# Nanobody design review: a LacI family transcriptional regulator

The target is a LacI family transcriptional regulator from Burkholderiales.

Target sequence: MSEMFNPPHPGETLREDVLPSLGLQVGEVADQLGVSRVTFSRVLNGRAGISPEMALRLEKWLGEERGGSAAAWLAQQAAYDLWQARKASKGRIARVKRLKTAVNGEGLALTM

Starting nanobody, with both chains numbered sequentially: QVQLVESGGGLVQAGGSLRLSCAASGFTFSFNIFWWYRQAPGKEREWVAAISSGGRRTWYADSVKGRFTISRDNAKNTVYLQMNSLKPEDTAVYYCNVLVYSEEELIEDYWGQGTQVTVSA

Structure prediction before any mutation:
Amino acid sequence: MSEMFNPPHPGETLREDVLPSLGLQVGEVADQLGVSRVTFSRVLNGRAGISPEMALRLEKWLGEERGGSAAAWLAQQAAYDLWQARKASKGRIARVKRLKTAVNGEGLALTM
Amino acid sequence: QVQLVESGGGLVQAGGSLRLSCAASGFTFSFNIFWWYRQAPGKEREWVAAISSGGRRTWYADSVKGRFTISRDNAKNTVYLQMNSLKPEDTAVYYCNVLVYSEEELIEDYWGQGTQVTVSA
């Protein structure tokens, strides 16, 4: 799959696409997820990422019919993090040398 | 300081229309999601409608779908609720609600004082 240009933080997806139709206040949602209001607010504001545990909480809370799997939330978080890392570390990554082996490449196998 | 002021309520006969306004100040209007809620006498407050920060997505409670329209005008810092085909059961105090956030602060809920809508049979 091609990398998305400037993918949104998953907190934006929650804030803009999930919360508005629920008719619940942020504190009520935090209670249903079993986390503090502060913890949930940080995710919504983009100051904290979706942890694996939060992803599992969201999966159970929304159910398959209303939301994505834990893996889908983590994939969105990873896409966001990768995009941000590319911008922030462009110069440092440019210094990484291309793989060179002590042999001419014969017998080298990559495990996938 | 965040302030929401609702207006446009009143008495109307069943089948009529009203347009509610929510004038907002004290925060960057274009970054926030807005909701309308209502509370009838003796009942719990219920959600009515929501609009995304850009105004492109809207959501409605089943009880008002097709009759009510939420909109926003970011240039005027105002959210609207157009209410058509009003029924006596729409009688309530209508509240505008916003969730305000910033990069440095906790997210806070803010509410207006409400505007009364009364629909007579």
């Amino acid at each position: 799959m091609s990398e998305m240009f400037n993918p949104p933080h998953p907190g934006e997806t929650l804030r803009e696409d999930v919360l508005p139709s629920l008719g619940l206040q942020v504190g009520e949602v935090a209670d249903q997820l079993g986390v503090s209001r502060v913890t949930f607010s940080r995710v919504l504001n983009g100051r904290a990422g979706i942890s694996p545990e939060m992803a599992l909480r969201l999966e159970k809370w929304l159910g398959e019919e209303r939301g994505g799997s834990a893996a889908a939330w983590l994939a969105q978080q990873a896409a966001y993090d990768l995009w941000q890392a590319r911008k922030a570390s462009k110069g440092r990554i440019a210094r990484v040398k291309r793989l060179k082996t002590a042999v001419n490449g014969e017998g080298l196998a990559l495990t996938m | 300081q965040v302030q929401l002021v609702e207006s446009g309520g009143g008495l109307v006969q069943a089948g009529g229309s009203l347009r509610l306004s929510c004038a907002a100040s004290g925060f960057t209007f274009s970054f926030n999601i807005f909701w309308w809620y209502r509370q009838a006498p003796g009942k719990e407050r219920e959600w009515v409608a929501a609009i995304s920060s850009g105004g492109r997505r809207t959501w409605y409670a089943d009880s008002v779908k097709g009759r009510f329209t939420i909109s926003r005008d970011n240039a005027k810092n105002t959210v609207y609720l157009q209410m058509n085909s009003l029924k006596p059961e729409d009688t309530a105090v209508y509240y505008c609600n916003v969730l305000v956030y910033s990069e440095e602060e906790l997210i806070e809920d803010y509410w207006g004082q409400g505007t009364q809508v009364t629909v007579s049979a």

All structures and binding outcomes here are predictions, with no experiment behind them.

## CDR3 and CDR2 near target Asn45, Pro20 and Glu16

The first mutant carries p.Glu103Tyr in the binder's CDR3, where the glutamate only grazes target Asn45 and Arg47. The model predicts impaired binding relative to the starting design. The mutant cannot be placed on the target with confidence, so there are no new contacts to read. The negative charge may be useful near target Arg47 even without close contact. The starting design remains the current lead.

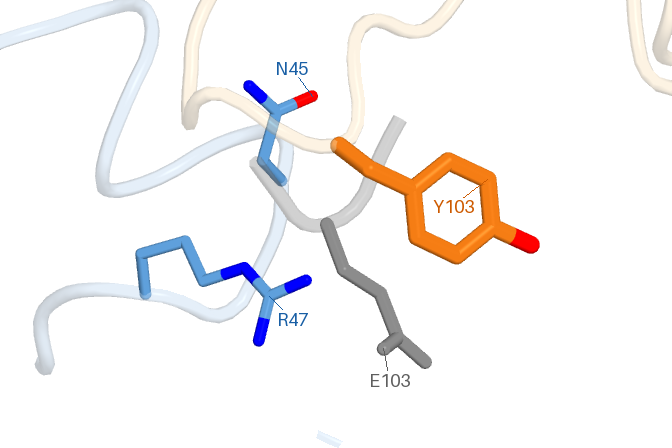
Binder edit p.Glu103Tyr with target Asn45 and Arg47, showing the old side chain in gray, the new one in orange and target residues in blue. Throughout, dashed lines are the polar contacts of just the one model drawn; the text counts only contacts that most of the models share.

The mutant p.Ala50Gly/p.Glu103Trp changes a CDR2 alanine that rests against target Pro20, together with the same CDR3 glutamate. This variant is expected to bind less strongly than the current lead. No reliable binding geometry emerges, and neither edit is kept. Glycine removes a methyl group from against the proline ring, while tryptophan again trades charge for bulk, and either could be responsible.

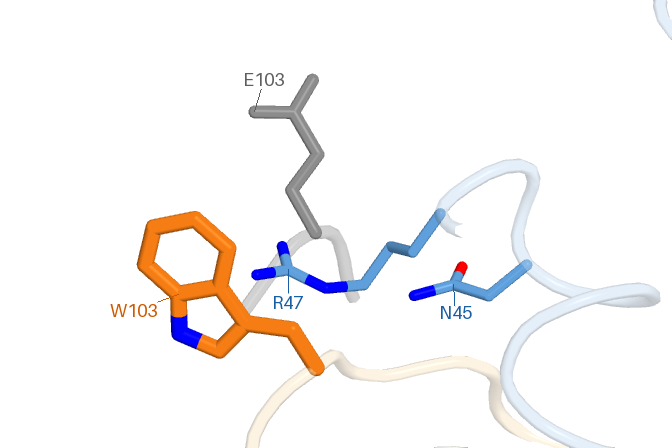
Binder edit p.Glu103Trp, laid onto the earlier design's pose, with target Asn45 and Arg47.

In p.Ser53His/p.Asn97Tyr, the original CDR2 serine hydrogen-bonds to target Glu16 through both backbone and side chain, while the CDR3 asparagine has no lasting contact. This form of the binder is predicted to grip the target less tightly. Its placement is uncertain. Histidine may be too large to reproduce the serine's close hydrogen bonding, but its effect cannot be separated from the tyrosine's. Both edits are dropped.

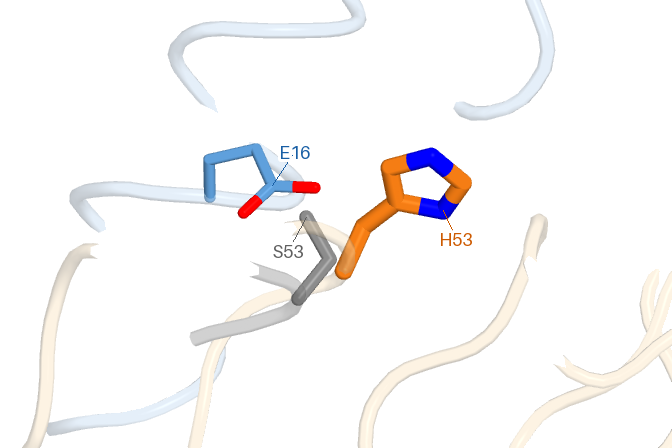
Binder edit p.Ser53His with target Glu16.

## CDR1 and CDR3 around target Arg15 and Ser41

The mutant p.Ile33Val/p.Ile107Tyr replaces two binder isoleucines. Ile33 in CDR1 lies against target Arg15, Glu16 and Pro20. Ile107 in CDR3 touches target Ser41 and Leu44, and its backbone hydrogen-bonds to target Arg37. Our calculations indicate that the pair favors complex formation, and it becomes the current lead.

Val33 retains only the Pro20 contact. Tyr107 keeps the isoleucine's contacts, reaches target Arg15, Val26 and Asn45, and adds a side-chain hydrogen bond to Asn45 and a backbone one to Ser41. Binder Asp109 also gains a hydrogen bond to the backbone of target Val26. A ring with a polar tip plausibly suits this mixed nonpolar and polar surface, although neither edit is tested alone.

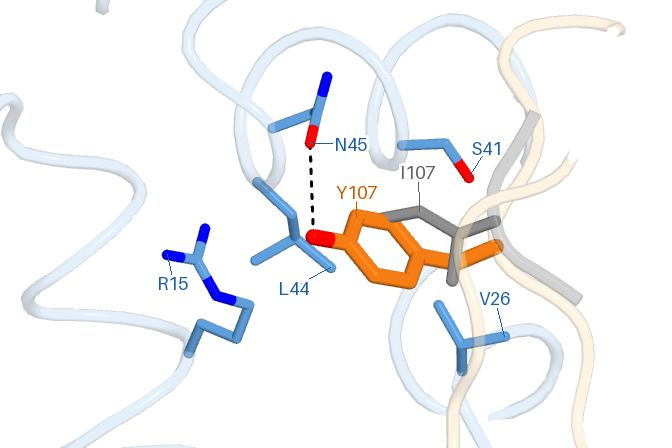
Binder edit p.Ile107Tyr with target Arg15, Val26, Ser41, Leu44 and Asn45.

## CDR2 beside target Asp17 and Pro20

The edit p.Arg57Thr replaces a CDR2 arginine that forms a salt bridge with target Asp17. After this edit, the predicted affinity is higher, and the mutant becomes the current lead. Thr57 makes no persistent contact, while binder framework residue Tyr37 gains a hydrogen bond to target Gln25. Exposed salt bridges often yield little once desolvation and side-chain ordering are paid for. That may apply here, but the local contacts do not explain the gain.

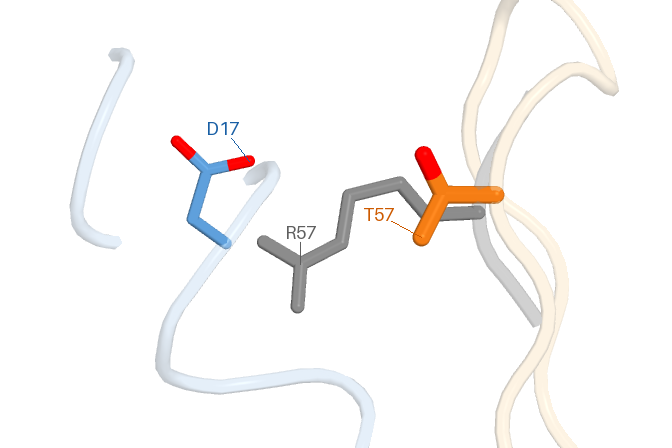
Binder edit p.Arg57Thr with target Asp17.

The mutant p.Ala50Phe/p.Glu104Tyr alters the binder alanine against target Pro20 and a CDR3 glutamate that has no stable partner on the target. In summary, predicted binding moves sharply downward. The model finds no dependable arrangement of the complex, and both edits are discarded. A phenyl ring probably overfills the space beside Pro20, though the edit at position 104 may contribute.

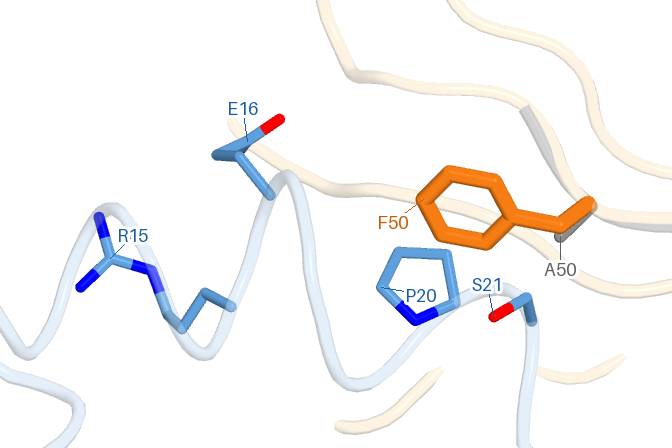
Binder edit p.Ala50Phe, laid onto the earlier design's pose, with target Arg15, Glu16, Pro20 and Ser21.

## CDR3 against target Val38 and Val26

The edit p.Leu106Ala shortens a CDR3 leucine that leans on target Arg37 and Val38. The model predicts impaired binding compared with the current lead. Alanine only brushes target Arg37, Val38 and Ser41, which suggests that this design benefits from the leucine's nonpolar reach. Leu106 stays.

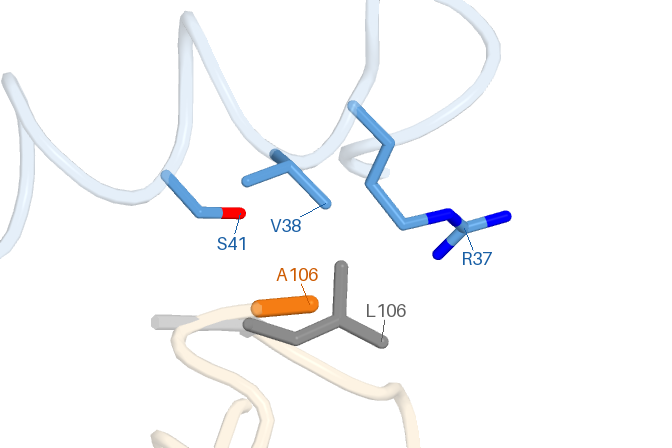
Binder edit p.Leu106Ala with target Arg37, Val38 and Ser41.

The edit p.Leu99Trp enlarges another CDR3 leucine, whose contact is with target Val26. This variant is predicted to bind more strongly, and it becomes the current lead. Trp99 spreads across target Leu19, Gln25, Val26 and Leu44 and hydrogen-bonds to Gln25, as binder Asn97 now does too.

There are losses as well: the backbone of binder Tyr107 no longer bonds to target Arg37, and binder Asp109 releases the backbone of target Val26. The indole likely outweighs these by covering a hydrophobic patch that leucine only partly reaches, while offering a polar group to the neighboring glutamine.

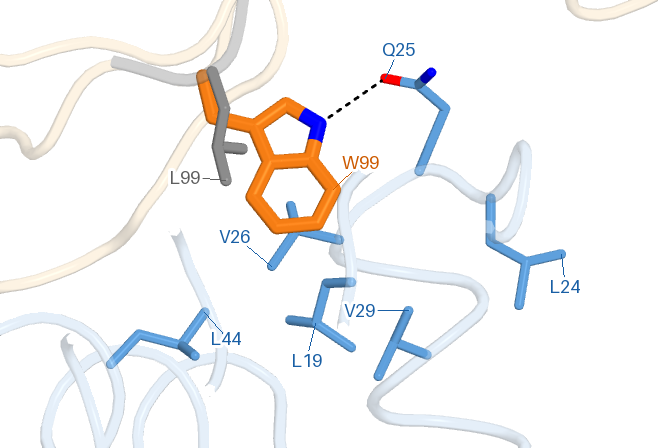
Binder edit p.Leu99Trp with target Leu19, Leu24, Gln25, Val26, Val29 and Leu44.

The next mutant repeats p.Leu106Ala with Trp99 in place, the leucine still lying against target Arg37 and Val38. This form is expected to grip the target about as tightly as the current lead. Alanine again makes only glancing contact with target Arg37, Val38 and Ser41, so the local contacts do not explain the different outcome. Perhaps the broader packing of Trp99 makes the binder less dependent on Leu106. The edit is not carried forward.

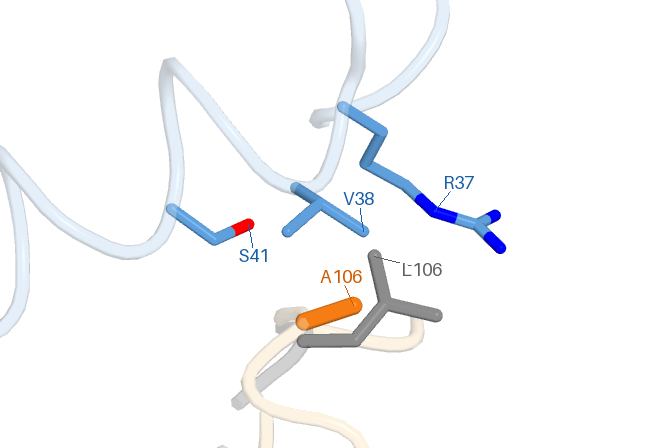
Binder edit p.Leu106Ala with target Arg37, Val38 and Ser41.

## CDR2 around target Pro20 and Ser21

The edit p.Ala50Lys changes only the binder alanine that meets target Pro20. Our calculations indicate that it strongly disfavors complex formation. The mutant has no trustworthy placement and is set aside. A long, charged side chain is probably hard to accommodate against the nonpolar proline ring. Together with the glycine and phenylalanine mutants, this suggests a site sized for a methyl group, though only lysine is tested in isolation.

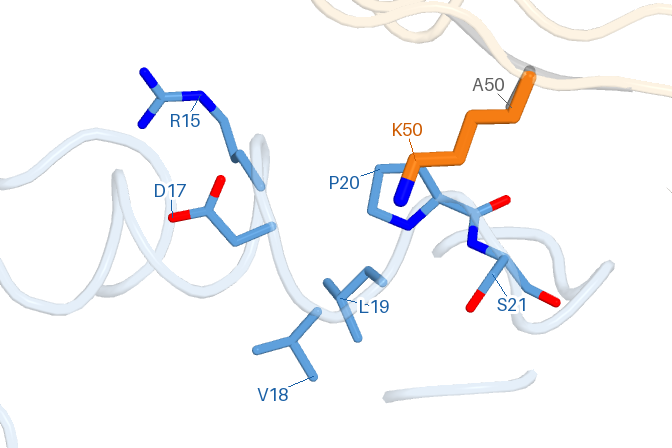
Binder edit p.Ala50Lys, laid onto the earlier design's pose, with target Arg15, Asp17, Val18, Leu19, Pro20 and Ser21.

The edit p.Trp59Tyr replaces a CDR2 tryptophan that covers target Glu16, Asp17, Pro20 and Ser21. After this edit, the computed affinity is about the same. Tyr59 still rests on Pro20 and Ser21 and adds a hydrogen bond to the Glu16 backbone, which may offset its smaller footprint. The current lead keeps Trp59.

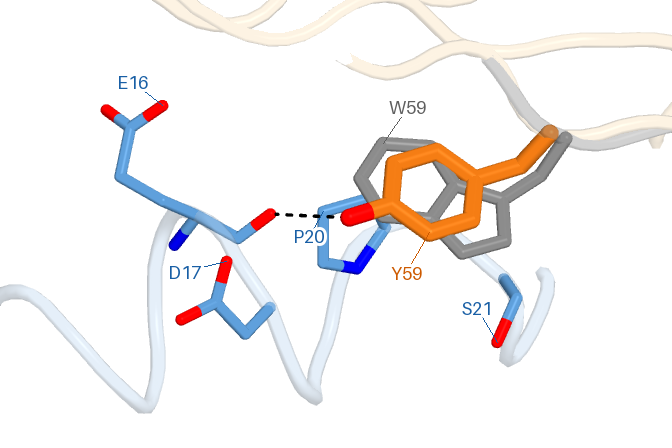
Binder edit p.Trp59Tyr with target Glu16, Asp17, Pro20 and Ser21.

## Aromatic positions in CDR3 and CDR1

The edit p.Tyr107Arg replaces the CDR3 tyrosine that contacts target Arg15, Val26, Ser41, Leu44 and Asn45, with hydrogen bonds to Ser41 and Asn45. The predicted direction for binding is steeply downward. The model cannot settle on a bound structure. Arginine probably sacrifices the ring's fit against Val26 and Leu44 while bringing positive charge close to the target's arginines. Tyr107 stays.

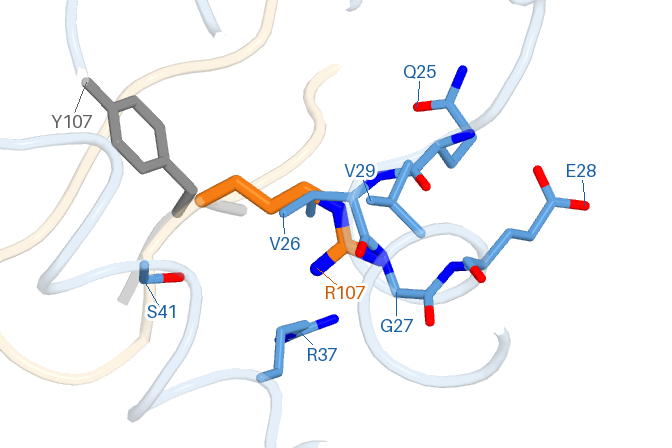
Binder edit p.Tyr107Arg, laid onto the earlier design's pose, with target Gln25, Val26, Gly27, Glu28, Val29, Arg37 and Ser41.

The edit p.Phe31Lys changes a CDR1 phenylalanine that only skims target Glu16. The model predicts essentially unaltered binding. Lysine is just as marginal and forms no salt bridge with Glu16, although binder Asp109 regains its hydrogen bond to the backbone of target Val26. Position 31 seems too peripheral for this change in chemistry to matter, and the edit is not kept.

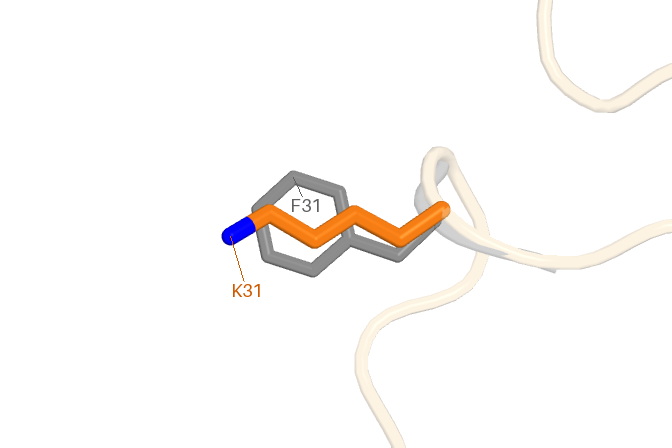
Binder edit p.Phe31Lys, with no target residue close enough to be drawn.

The edit p.Tyr101Leu replaces a CDR3 tyrosine that, in the current lead, sits against target Ser41 and Asn45. This variant is expected to bind about as strongly. Leu101 keeps only the Asn45 contact. Elsewhere, binder Asn97 and Tyr107 lose their hydrogen bonds to target Gln25 and Asn45, respectively, and binder Glu105 loses its salt bridge to target Arg42. Binder Tyr37 and Asp109 gain bonds to the target backbone at Leu24 and Val26. These changes appear to cancel, and Tyr101 is retained.

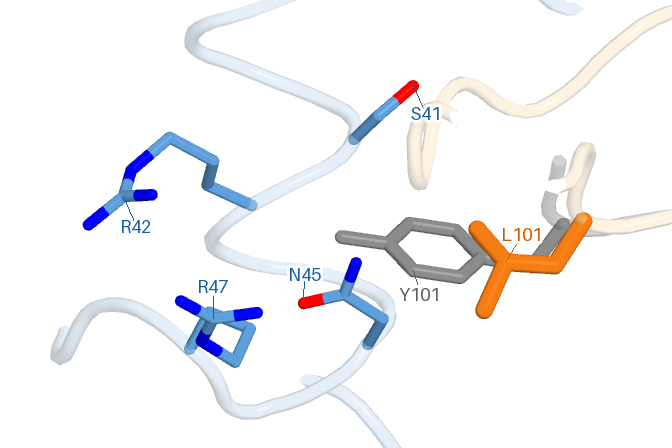
Binder edit p.Tyr101Leu with target Ser41, Arg42, Asn45 and Arg47.

The edit p.Tyr101Trp puts a larger ring at the same binder position beside target Ser41 and Asn45. This form is modelled to grip the target about as tightly as the current lead. Trp101 keeps those contacts and reaches target Arg47, but the salt bridge from binder Glu105 to target Arg42 is again lost. The site seems to accept different bulky side chains without rewarding extra size. The edit is not adopted.

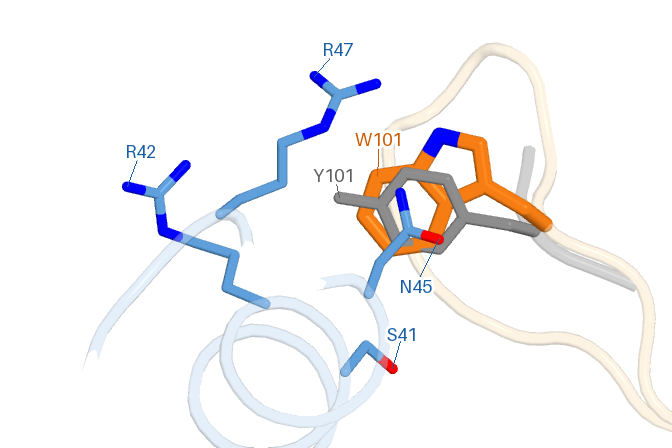
Binder edit p.Tyr101Trp with target Ser41, Arg42, Asn45 and Arg47.

The mutant p.Glu105Asn/p.Tyr107Lys replaces the CDR3 glutamate that pairs with target Arg42 and the tyrosine that spans target Arg15, Val26, Ser41, Leu44 and Asn45. Our calculations indicate that the pair strongly disfavors complex formation. No credible bound geometry results, and neither edit is kept. The outcome resembles that of p.Tyr107Arg, consistent with a cation being poorly suited to position 107, but removing the Glu105 charge may add to the cost.

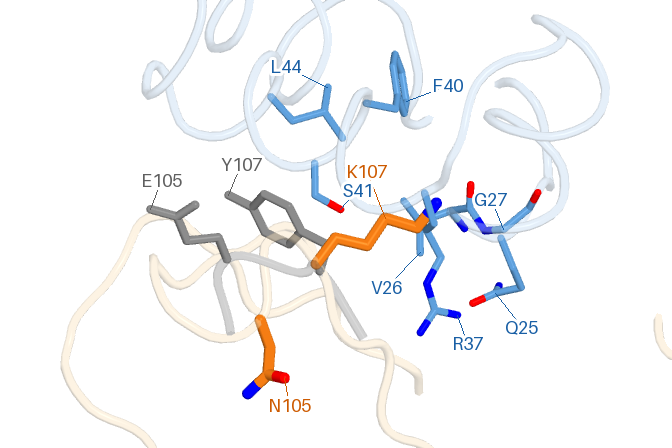
Binder edits p.Glu105Asn/p.Tyr107Lys, laid onto the earlier design's pose, with target Gln25, Val26, Gly27, Arg37, Phe40, Ser41 and Leu44.

## The whole interface

The best design overall is p.Ile33Val/p.Arg57Thr/p.Leu99Trp/p.Ile107Tyr. It is predicted to bind far better than the starting nanobody, and its interface is modelled with confidence.

Final sequence: QVQLVESGGGLVQAGGSLRLSCAASGFTFSFNVFWWYRQAPGKEREWVAAISSGGRTTWYADSVKGRFTISRDNAKNTVYLQMNSLKPEDTAVYYCNVWVYSEEELYEDYWGQGTQVTVSA

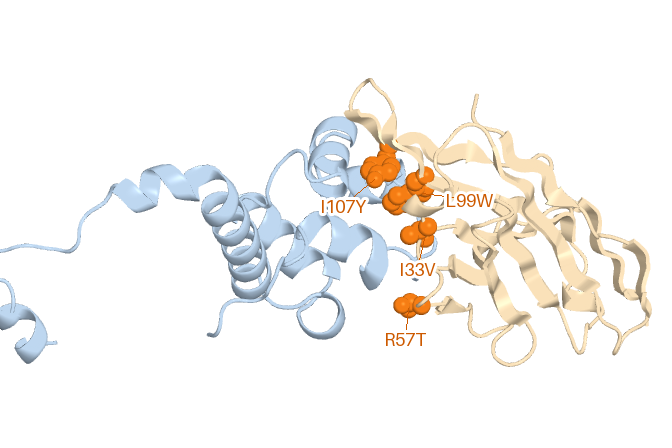
The final complex, with the target in pale blue, the binder in pale orange and side chains that differ from the start as orange spheres.

The predictions favor large aromatic side chains that can also hydrogen-bond over the patch around target Val26 and Leu44. Binder Trp99 covers it while bonding to target Gln25, and binder Tyr107, introduced together with Val33, covers it while bonding to target Asn45. Alongside them, binder Leu106 meets target Arg37 and Val38, though it matters less once Trp99 is present.

Around target Pro20, the favored arrangement is a small alanine at binder position 50, accompanied by Val33, Trp35 and either tryptophan or tyrosine at 59. Binder Ser53 supplies hydrogen bonds to target Glu16. Salt bridges appear less important: threonine is preferred to arginine at binder position 57, and the bridge from binder Glu105 can lapse without a net predicted cost. Binder position 31 tolerates lysine, and 101 tolerates leucine or tryptophan.

The predictions argue most strongly against long or bulky side chains at binder position 50 and positive charge at 107. They also discourage replacing binder Glu103 with an aromatic residue and, on the evidence of paired edits only, glycine at 50 or histidine at 53 combined with tyrosine at 97.